The target was PTS lactose/cellobiose transporter subunit IIA.

Target sequence: MNEKDAEKAMELIYIAGNAKSIALQAIMLAEGGKIKEAREKYKESKEELHKAHEIQTGLLNREVNGETIEKTILLIHAQDHFMSASTVIELTERFIKIYENK

Starting minibinder sequence: MSRLEELEAMFEIAVRARDATKELVRQLSIRAGLSPGETQEAVDFAAGPANVVIANLALAIEEQRRREAQ

Folding the sequences together gives this model.
Amino acid sequence: MNEKDAEKAMELIYIAGNAKSIALQAIMLAEGGKIKEAREKYKESKEELHKAHEIQTGLLNREVNGETIEKTILLIHAQDHFMSASTVIELTERFIKIYENK
Amino acid sequence: MSRLEELEAMFEIAVRARDATKELVRQLSIRAGLSPGETQEAVDFAAGPANVVIANLALAIEEQRRREAQ
């Protein structure tokens, strides 16, 4: 894997991890009864995930445009982090609703 | 690292990542007071996308083994 693609994969890992952390903060705020703040944090988590998604899409578009990107262990790590973040964020609103109705 | 070894490493990484996400979702669900059934539904939801990746890696490993056996 070339250096530029490795840098993008590491950036994807970092941003996806940050998006997931923000979502977990949203859930904790909801647990503490701060539902409006939780929903604001949830929105921030989705915005951060969007940045990660743009990086993922950029790597895919290089393959589509005839550029070859080496599949590596680092790339699978980045995809796994993105999927984990996306999954947690998709569940975050459901957790906020649970705490809101308590 | 051989192609087969790379695929097997990717498979193992994907399985560990899926299991970590399942455990996180399980703990979030239990903390939120979900029933065991609701918790399992959330855990299964969390595993879905990762299970697709894992299944595809398993198929790639099988195909690579056939190529190397020829």

All structures and binding outcomes described here were computed, not measured.

## Candidate 1

The first candidate changed binder Leu24 to Tyr and Leu34 to Asn. The leucines had touched the target's own Leu24 and Ile98, respectively. The predicted consequence for complex formation was a large loss against the starting design, which served as the baseline. No reliable pose emerged; crowding in helix 1 or the loss of a nonpolar loop contact may have been responsible.

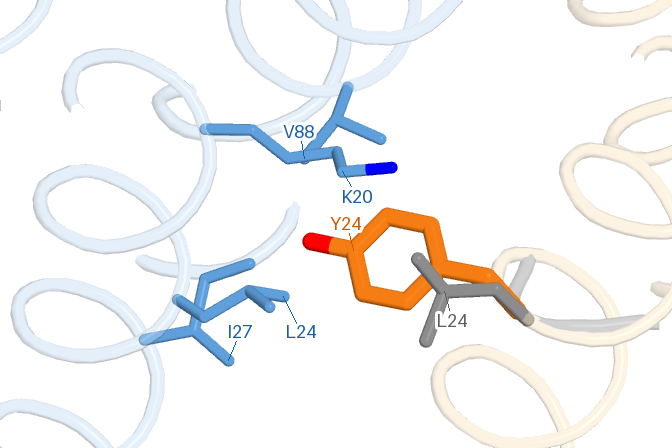
Binder Leu24 to Tyr, overlaid on the baseline pose, with the old side chain gray, the new one orange, and target Lys20, Leu24, Ile27 and Val88 blue. The close-ups each come from a single predicted structure, whose polar contacts are dashed; the discussion ignores those that don't recur across predictions.

## Candidate 2

Ala17 to Arg and Leu24 to Trp were evaluated together, replacing helix 1 residues that lay against target Asp80 and Leu24. This binder was predicted to bind far more weakly than the baseline. It could not be placed with confidence. Although arginine can pair with aspartate, either larger side chain may have lacked room.

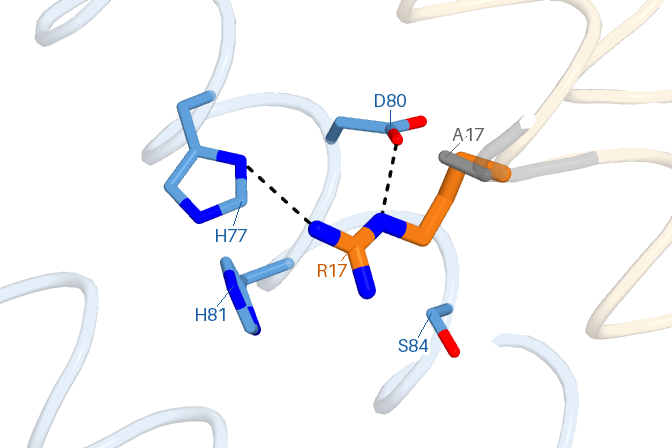
Binder Ala17 to Arg beside target His77, Asp80, His81 and Ser84.

## Candidate 3

Leu28 to Thr and Ala32 to Leu altered the end of helix 1. Leu28 had rested on target Leu24, Ile27 and Phe95, while Ala32 met Phe95 and Tyr99 and hydrogen-bonded through its backbone to Lys102. The pair pushed predicted binding sharply downward. The pose was uncertain, but threonine plausibly covered the hydrophobic patch poorly, and leucine may have overfilled the alanine's space.

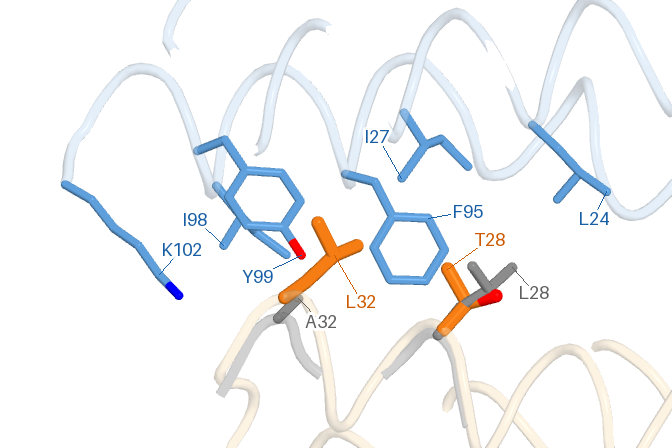
Binder Leu28 to Thr and Ala32 to Leu, overlaid on the baseline pose near target Ile27, Phe95 and Tyr99.

## Candidate 4

Arg31 to Trp replaced the salt-bridge partner of target Glu31, and Leu34 to Val shortened the loop residue touching target Ile98. Together they were expected to weaken the complex greatly. No dependable arrangement was found, and the lost charge pair was only one possible cause.

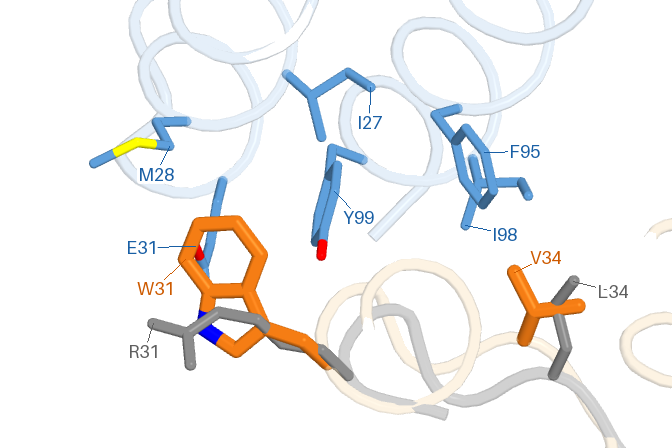
Binder Arg31 to Trp and Leu34 to Val, superimposed on the baseline pose near target Glu31 and Ile98.

## Candidate 5

Ala32 to Tyr enlarged the residue facing target Phe95 and Tyr99, while Val53 to Trp enlarged the helix 2 residue on target Met83. The substitutions severely weakened predicted binding. The new contacts could not be assigned, but either ring might have held the helices away from the target.

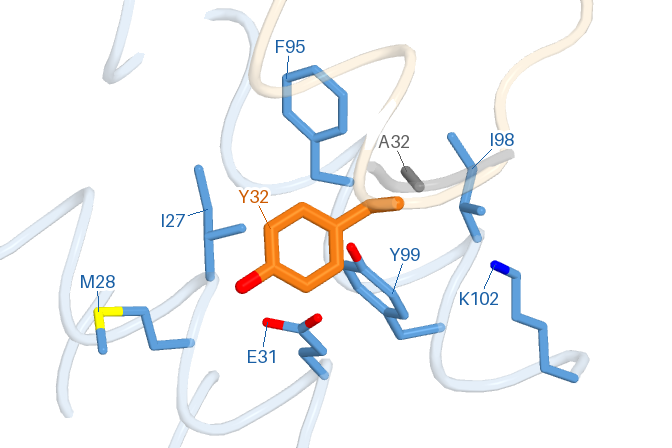
Binder Ala32 to Tyr, placed on the baseline pose among target Phe95, Ile98, Tyr99 and Lys102.

## Candidate 6

Leu24 to Phe and Val53 to Phe replaced aliphatic contacts with target Leu24 and Met83. In predicted binding, this candidate was far inferior to the baseline. Its placement was unresolved. Tyrosine, tryptophan and phenylalanine had now all fared badly at binder position 24, suggesting limited space, although none was tested alone.

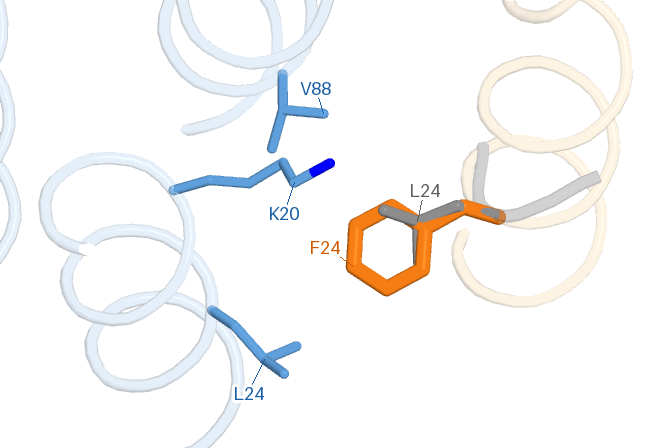
Binder Leu24 to Phe near target Lys20, Leu24 and Val88.

## Candidate 7

Ile13 to Met and Ala50 to Phe changed one residue in each helix. Ile13 had only grazed target Ile73, His77 and Asp80, and Ala50 had scarcely reached Met83. The computed effect on complex formation was a gain, and this candidate became the baseline.

Met13 settled against target Ile73 and His77, Phe50 covered target Asp80, Met83 and Ser84, and binder Pro49 gained contact with Met83 and Thr87. The flexible chain and broad ring probably filled loosely packed space, though their contributions could not be separated.

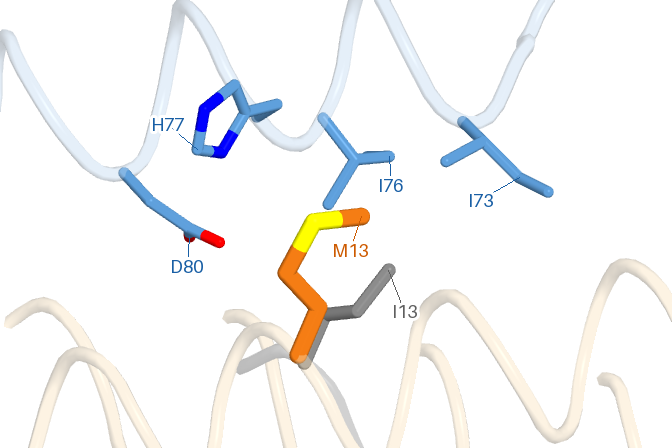
Binder Ile13 to Met with target Ile73, Ile76, His77 and Asp80.

## Candidate 8

Met13 to Tyr was evaluated with Val25 to Phe. The methionine had touched target Ile73 and His77, and the valine Leu91. Modelled binding was much weaker than the baseline's. No trustworthy pose resulted, perhaps because rigid rings fitted poorly at sites already in contact.

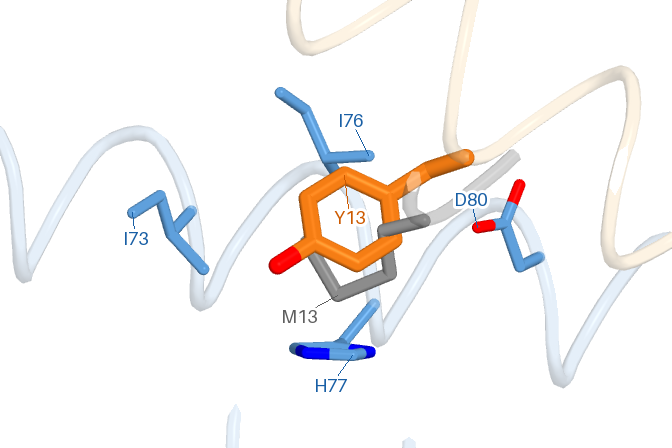
Binder Met13 to Tyr near target Ile73, Ile76 and His77.

## Candidate 9

Met1 to Tyr changed the terminal residue on target Ile73, and Phe45 to Ser removed a helix 2 ring from target Glu90 and Leu91. These drove predicted binding steeply downward. Tyr1 only brushed Ile73, Ser45 made no lasting contact, and binder Pro49 lost its packing. A new salt bridge from binder Glu41 to target Arg94 apparently could not replace the lost nonpolar contact.

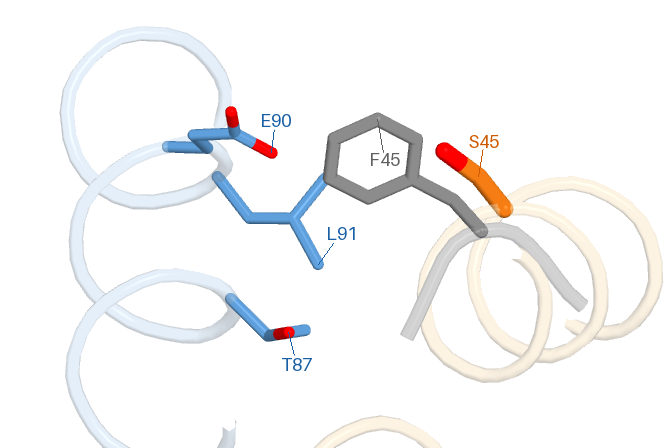
Binder Phe45 to Ser opposite target Thr87, Glu90 and Leu91.

## Candidate 10

Arg31 to Met removed the charge paired with target Glu31, while Ala46 to Asp added one where helix 2 skimmed target Thr87. The complex was expected to be much weaker. Its geometry was uncertain, but methionine could not have kept the salt bridge, and partly burying an aspartate may have been costly.

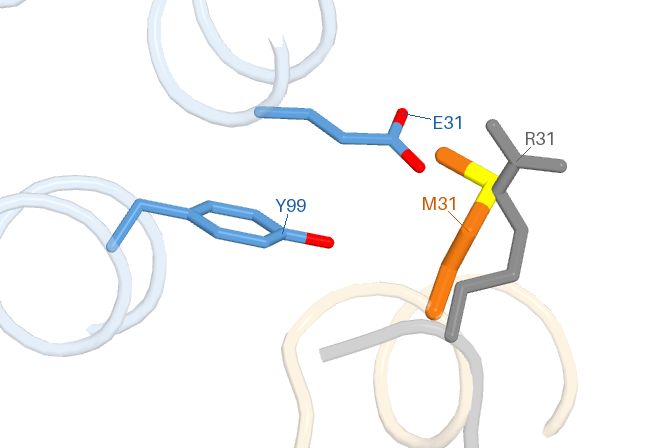
Binder Arg31 to Met, overlaid on the baseline pose beside target Glu31 and Tyr99.

## Candidate 11

Arg3 to Phe and Glu6 to Tyr replaced charged residues early in helix 1, both then touching target Ile69. The substitutions weakened predicted binding. Phe3 found no stable partner, Tyr6 lay on target Thr72 and Ile76, and neighboring contacts shifted. The new packing seemingly did not repay the loss at Ile69.

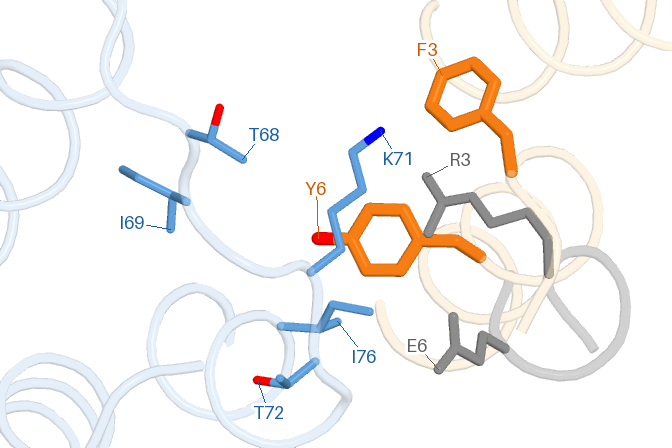
Binder Arg3 to Phe and Glu6 to Tyr near target Ile69, Thr72 and Ile76.

## Candidate 12

Ser29 to Phe enlarged a helix 1 residue that just reached target Phe95, and Glu38 to Gln neutralized a helix 2 residue without a steady contact. In modelled binding, the candidate fell far below the baseline. Phe29 packed against target Leu91, Arg94 and Phe95, Gln38 stayed unengaged, and binder Pro49 lost contact with target Thr87. These contacts did not explain so large a decline.

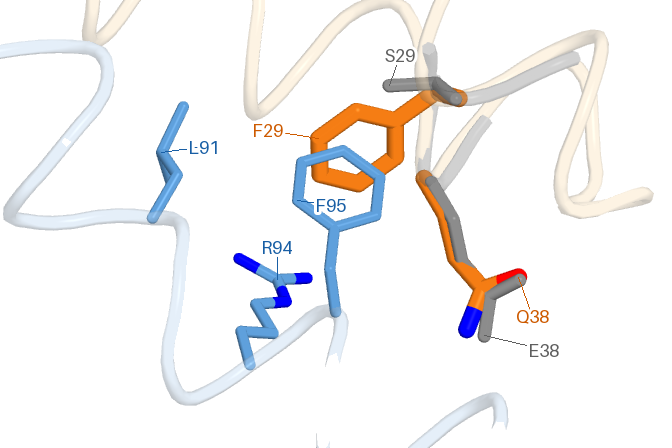
Binder Ser29 to Phe and Glu38 to Gln with target Leu91, Arg94 and Phe95.

## Candidate 13

Arg3 to Leu, made alone, replaced the arginine lying on target Ile69. The predicted result for complex formation was a loss. Leu3 held no contact, and binder Met10 and Pro49 parted from target Thr72 and Met83, respectively. As phenylalanine had also disengaged, arginine's reach or polarity probably mattered here.

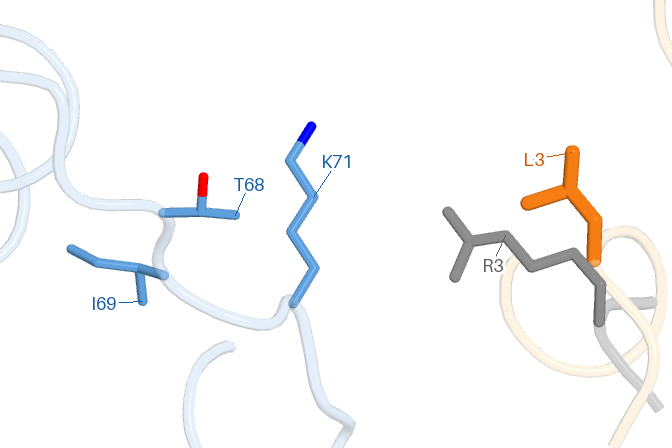
Binder Arg3 to Leu beside target Thr68, Ile69 and Lys71.

## Candidate 14

Ser29 to Tyr and Ala32 to Phe were evaluated next. The serine had grazed target Phe95, and the alanine had sat against Phe95 and Tyr99. This binder was predicted to bind far more weakly than the baseline. No convincing pose appeared. Every enlargement of Ala32 had ended this way, consistent with a tight site, though each came with another substitution.

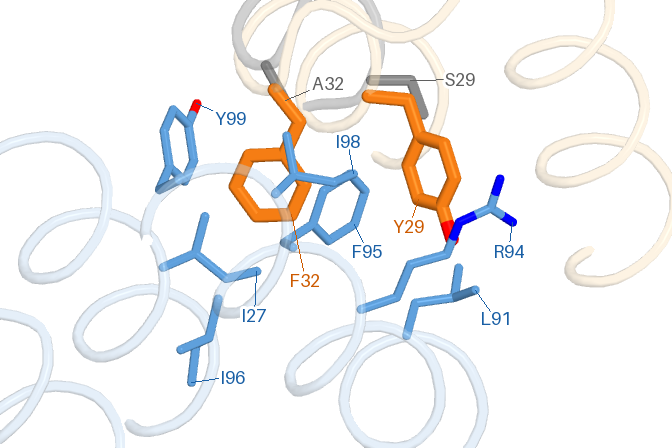
Binder Ser29 to Tyr and Ala32 to Phe, superimposed on the baseline pose near target Arg94, Phe95 and Tyr99.

## Candidate 15

Met10 to Ala trimmed a helix 1 side chain spanning target Thr72, Ile73 and Ile76. It moved predicted binding essentially nowhere and was not retained. Ala10 touched only Ile76, suggesting that methionine's wider contacts added little net benefit.

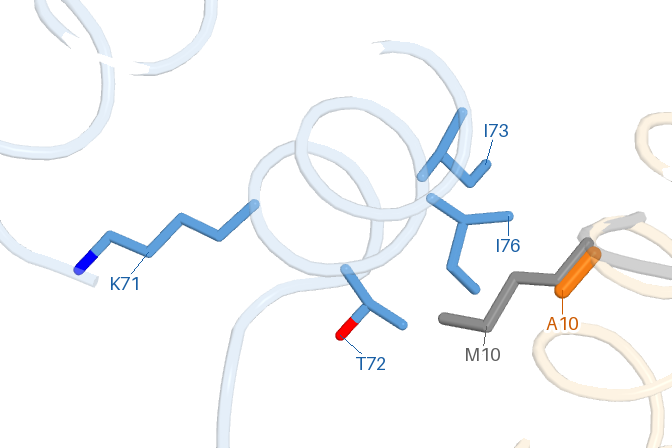
Binder Met10 to Ala with target Lys71, Thr72, Ile73 and Ile76.

## Candidate 16

Val53 to Ala reduced the helix 2 residue resting on target Met83. This was expected to strengthen the complex, and it joined the baseline. Ala53 still touched Met83, while binder Met13 gained contact with target Ile76. The smaller side chain may have allowed closer seating, in keeping with the poor showing of candidates carrying tryptophan or phenylalanine here.

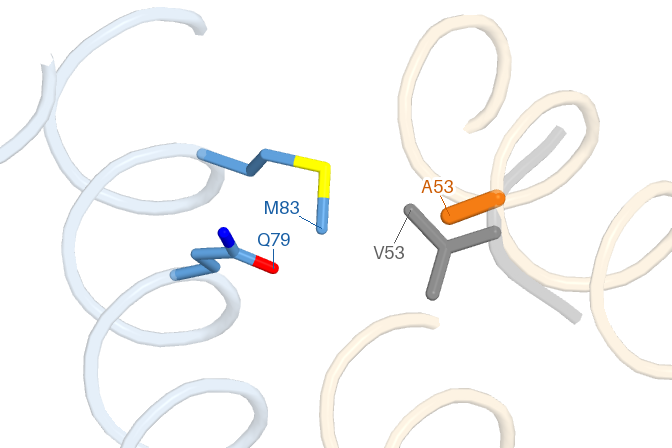
Binder Val53 to Ala near target Gln79 and Met83.

## Candidate 17

Ala14 to Ser and Ala60 to Asp added a polar group to each helix. Ala14 had lightly touched target Asp80, and Ala60 had no regular partner. The pair strengthened predicted binding and was carried forward.

Ser14 hydrogen-bonded to target Asp80, while Asp60 formed a salt bridge with target Lys71, which binder Met10 now also touched. Each new group met a complementary partner, so either or both could have supplied the gain.

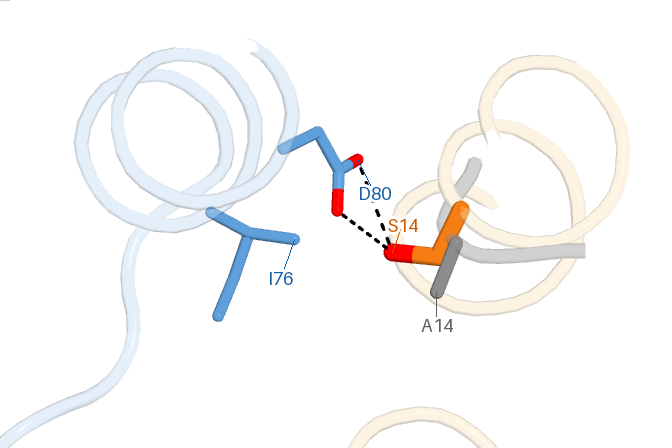
Binder Ala14 to Ser beside target Ile76 and Asp80.

## Candidate 18

Gly33 to Gln added a side chain where the binder's loop brushed target Lys102. In predicted binding, the candidate was about on par with the baseline, which kept glycine. Gln33 made the same marginal contact and presumably faced mostly solvent.

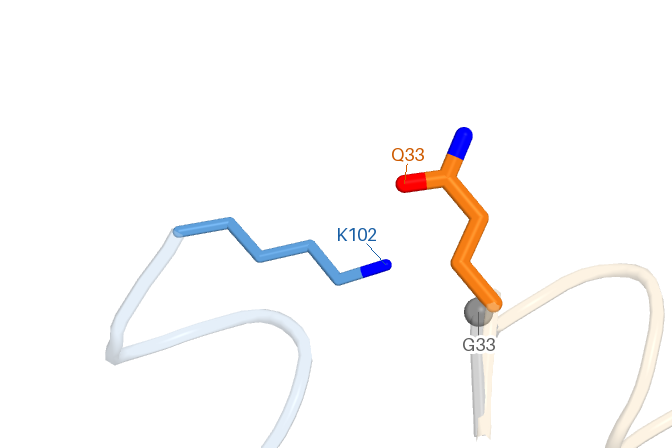
Binder Gly33 to Gln near target Lys102.

## Candidate 19

Glu6 to Asp shortened a helix 1 residue that by then only skimmed target Ile73. It made no appreciable difference to computed complex formation, and the baseline stood. Asp6 preserved both the charge and the glancing contact, which likely explained the tolerance.

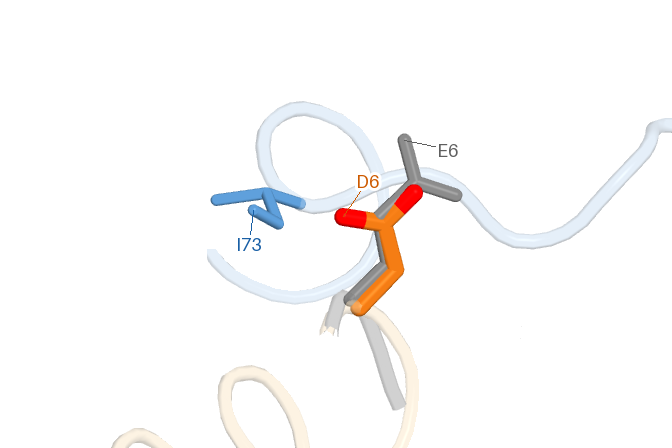
Binder Glu6 to Asp near target Ile73.

## What the predictions favored

Candidate 17 ranked best overall, with predicted binding far better than the start. It carried Ile13 to Met, Ala14 to Ser, Ala50 to Phe, Val53 to Ala and Ala60 to Asp.

Final sequence: MSRLEELEAMFEMSVRARDATKELVRQLSIRAGLSPGETQEAVDFAAGPFNVAIANLALDIEEQRRREAQ

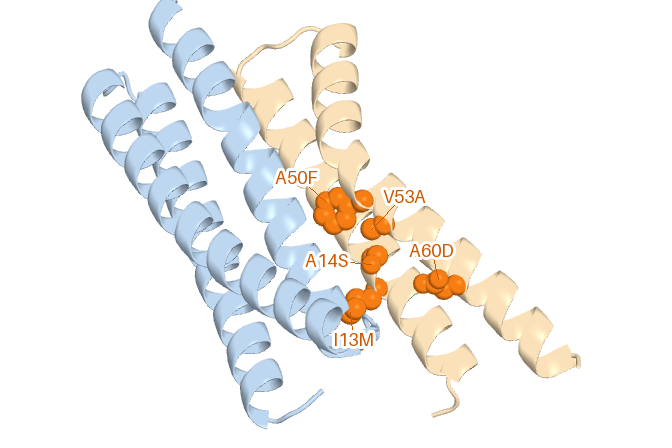
The final complex, with the target pale blue, the binder pale orange and side chains differing from the start as orange spheres.

The predictions favored a largely nonpolar binder face with carefully matched side-chain sizes. Flexible Met13 lay on target Ile73, Ile76 and His77. Aliphatic Leu24, Val25, Leu28 and Leu34 covered target Leu24, Ile27, Leu91, Phe95 and Ile98. Rings suited binder position 45, against target Glu90 and Leu91, and position 50, which joined Pro49 and a small Ala53 around target Met83.

The preferred polar residues had specific partners: binder Ser14 and Thr21 hydrogen-bonded to target Asp80 and Ser84, Arg31 and Asp60 paired with target Glu31 and Lys71, and Arg3 reached that lysine's backbone.

The predictions disfavored hydrophobic replacements for binder Arg3. With less certainty, because the substitutions came in pairs, they also argued against added bulk at binder positions 17, 24, 25, 29, 32 and 53, a charge at 46, and giving up Leu28, Arg31, Leu34 or Phe45.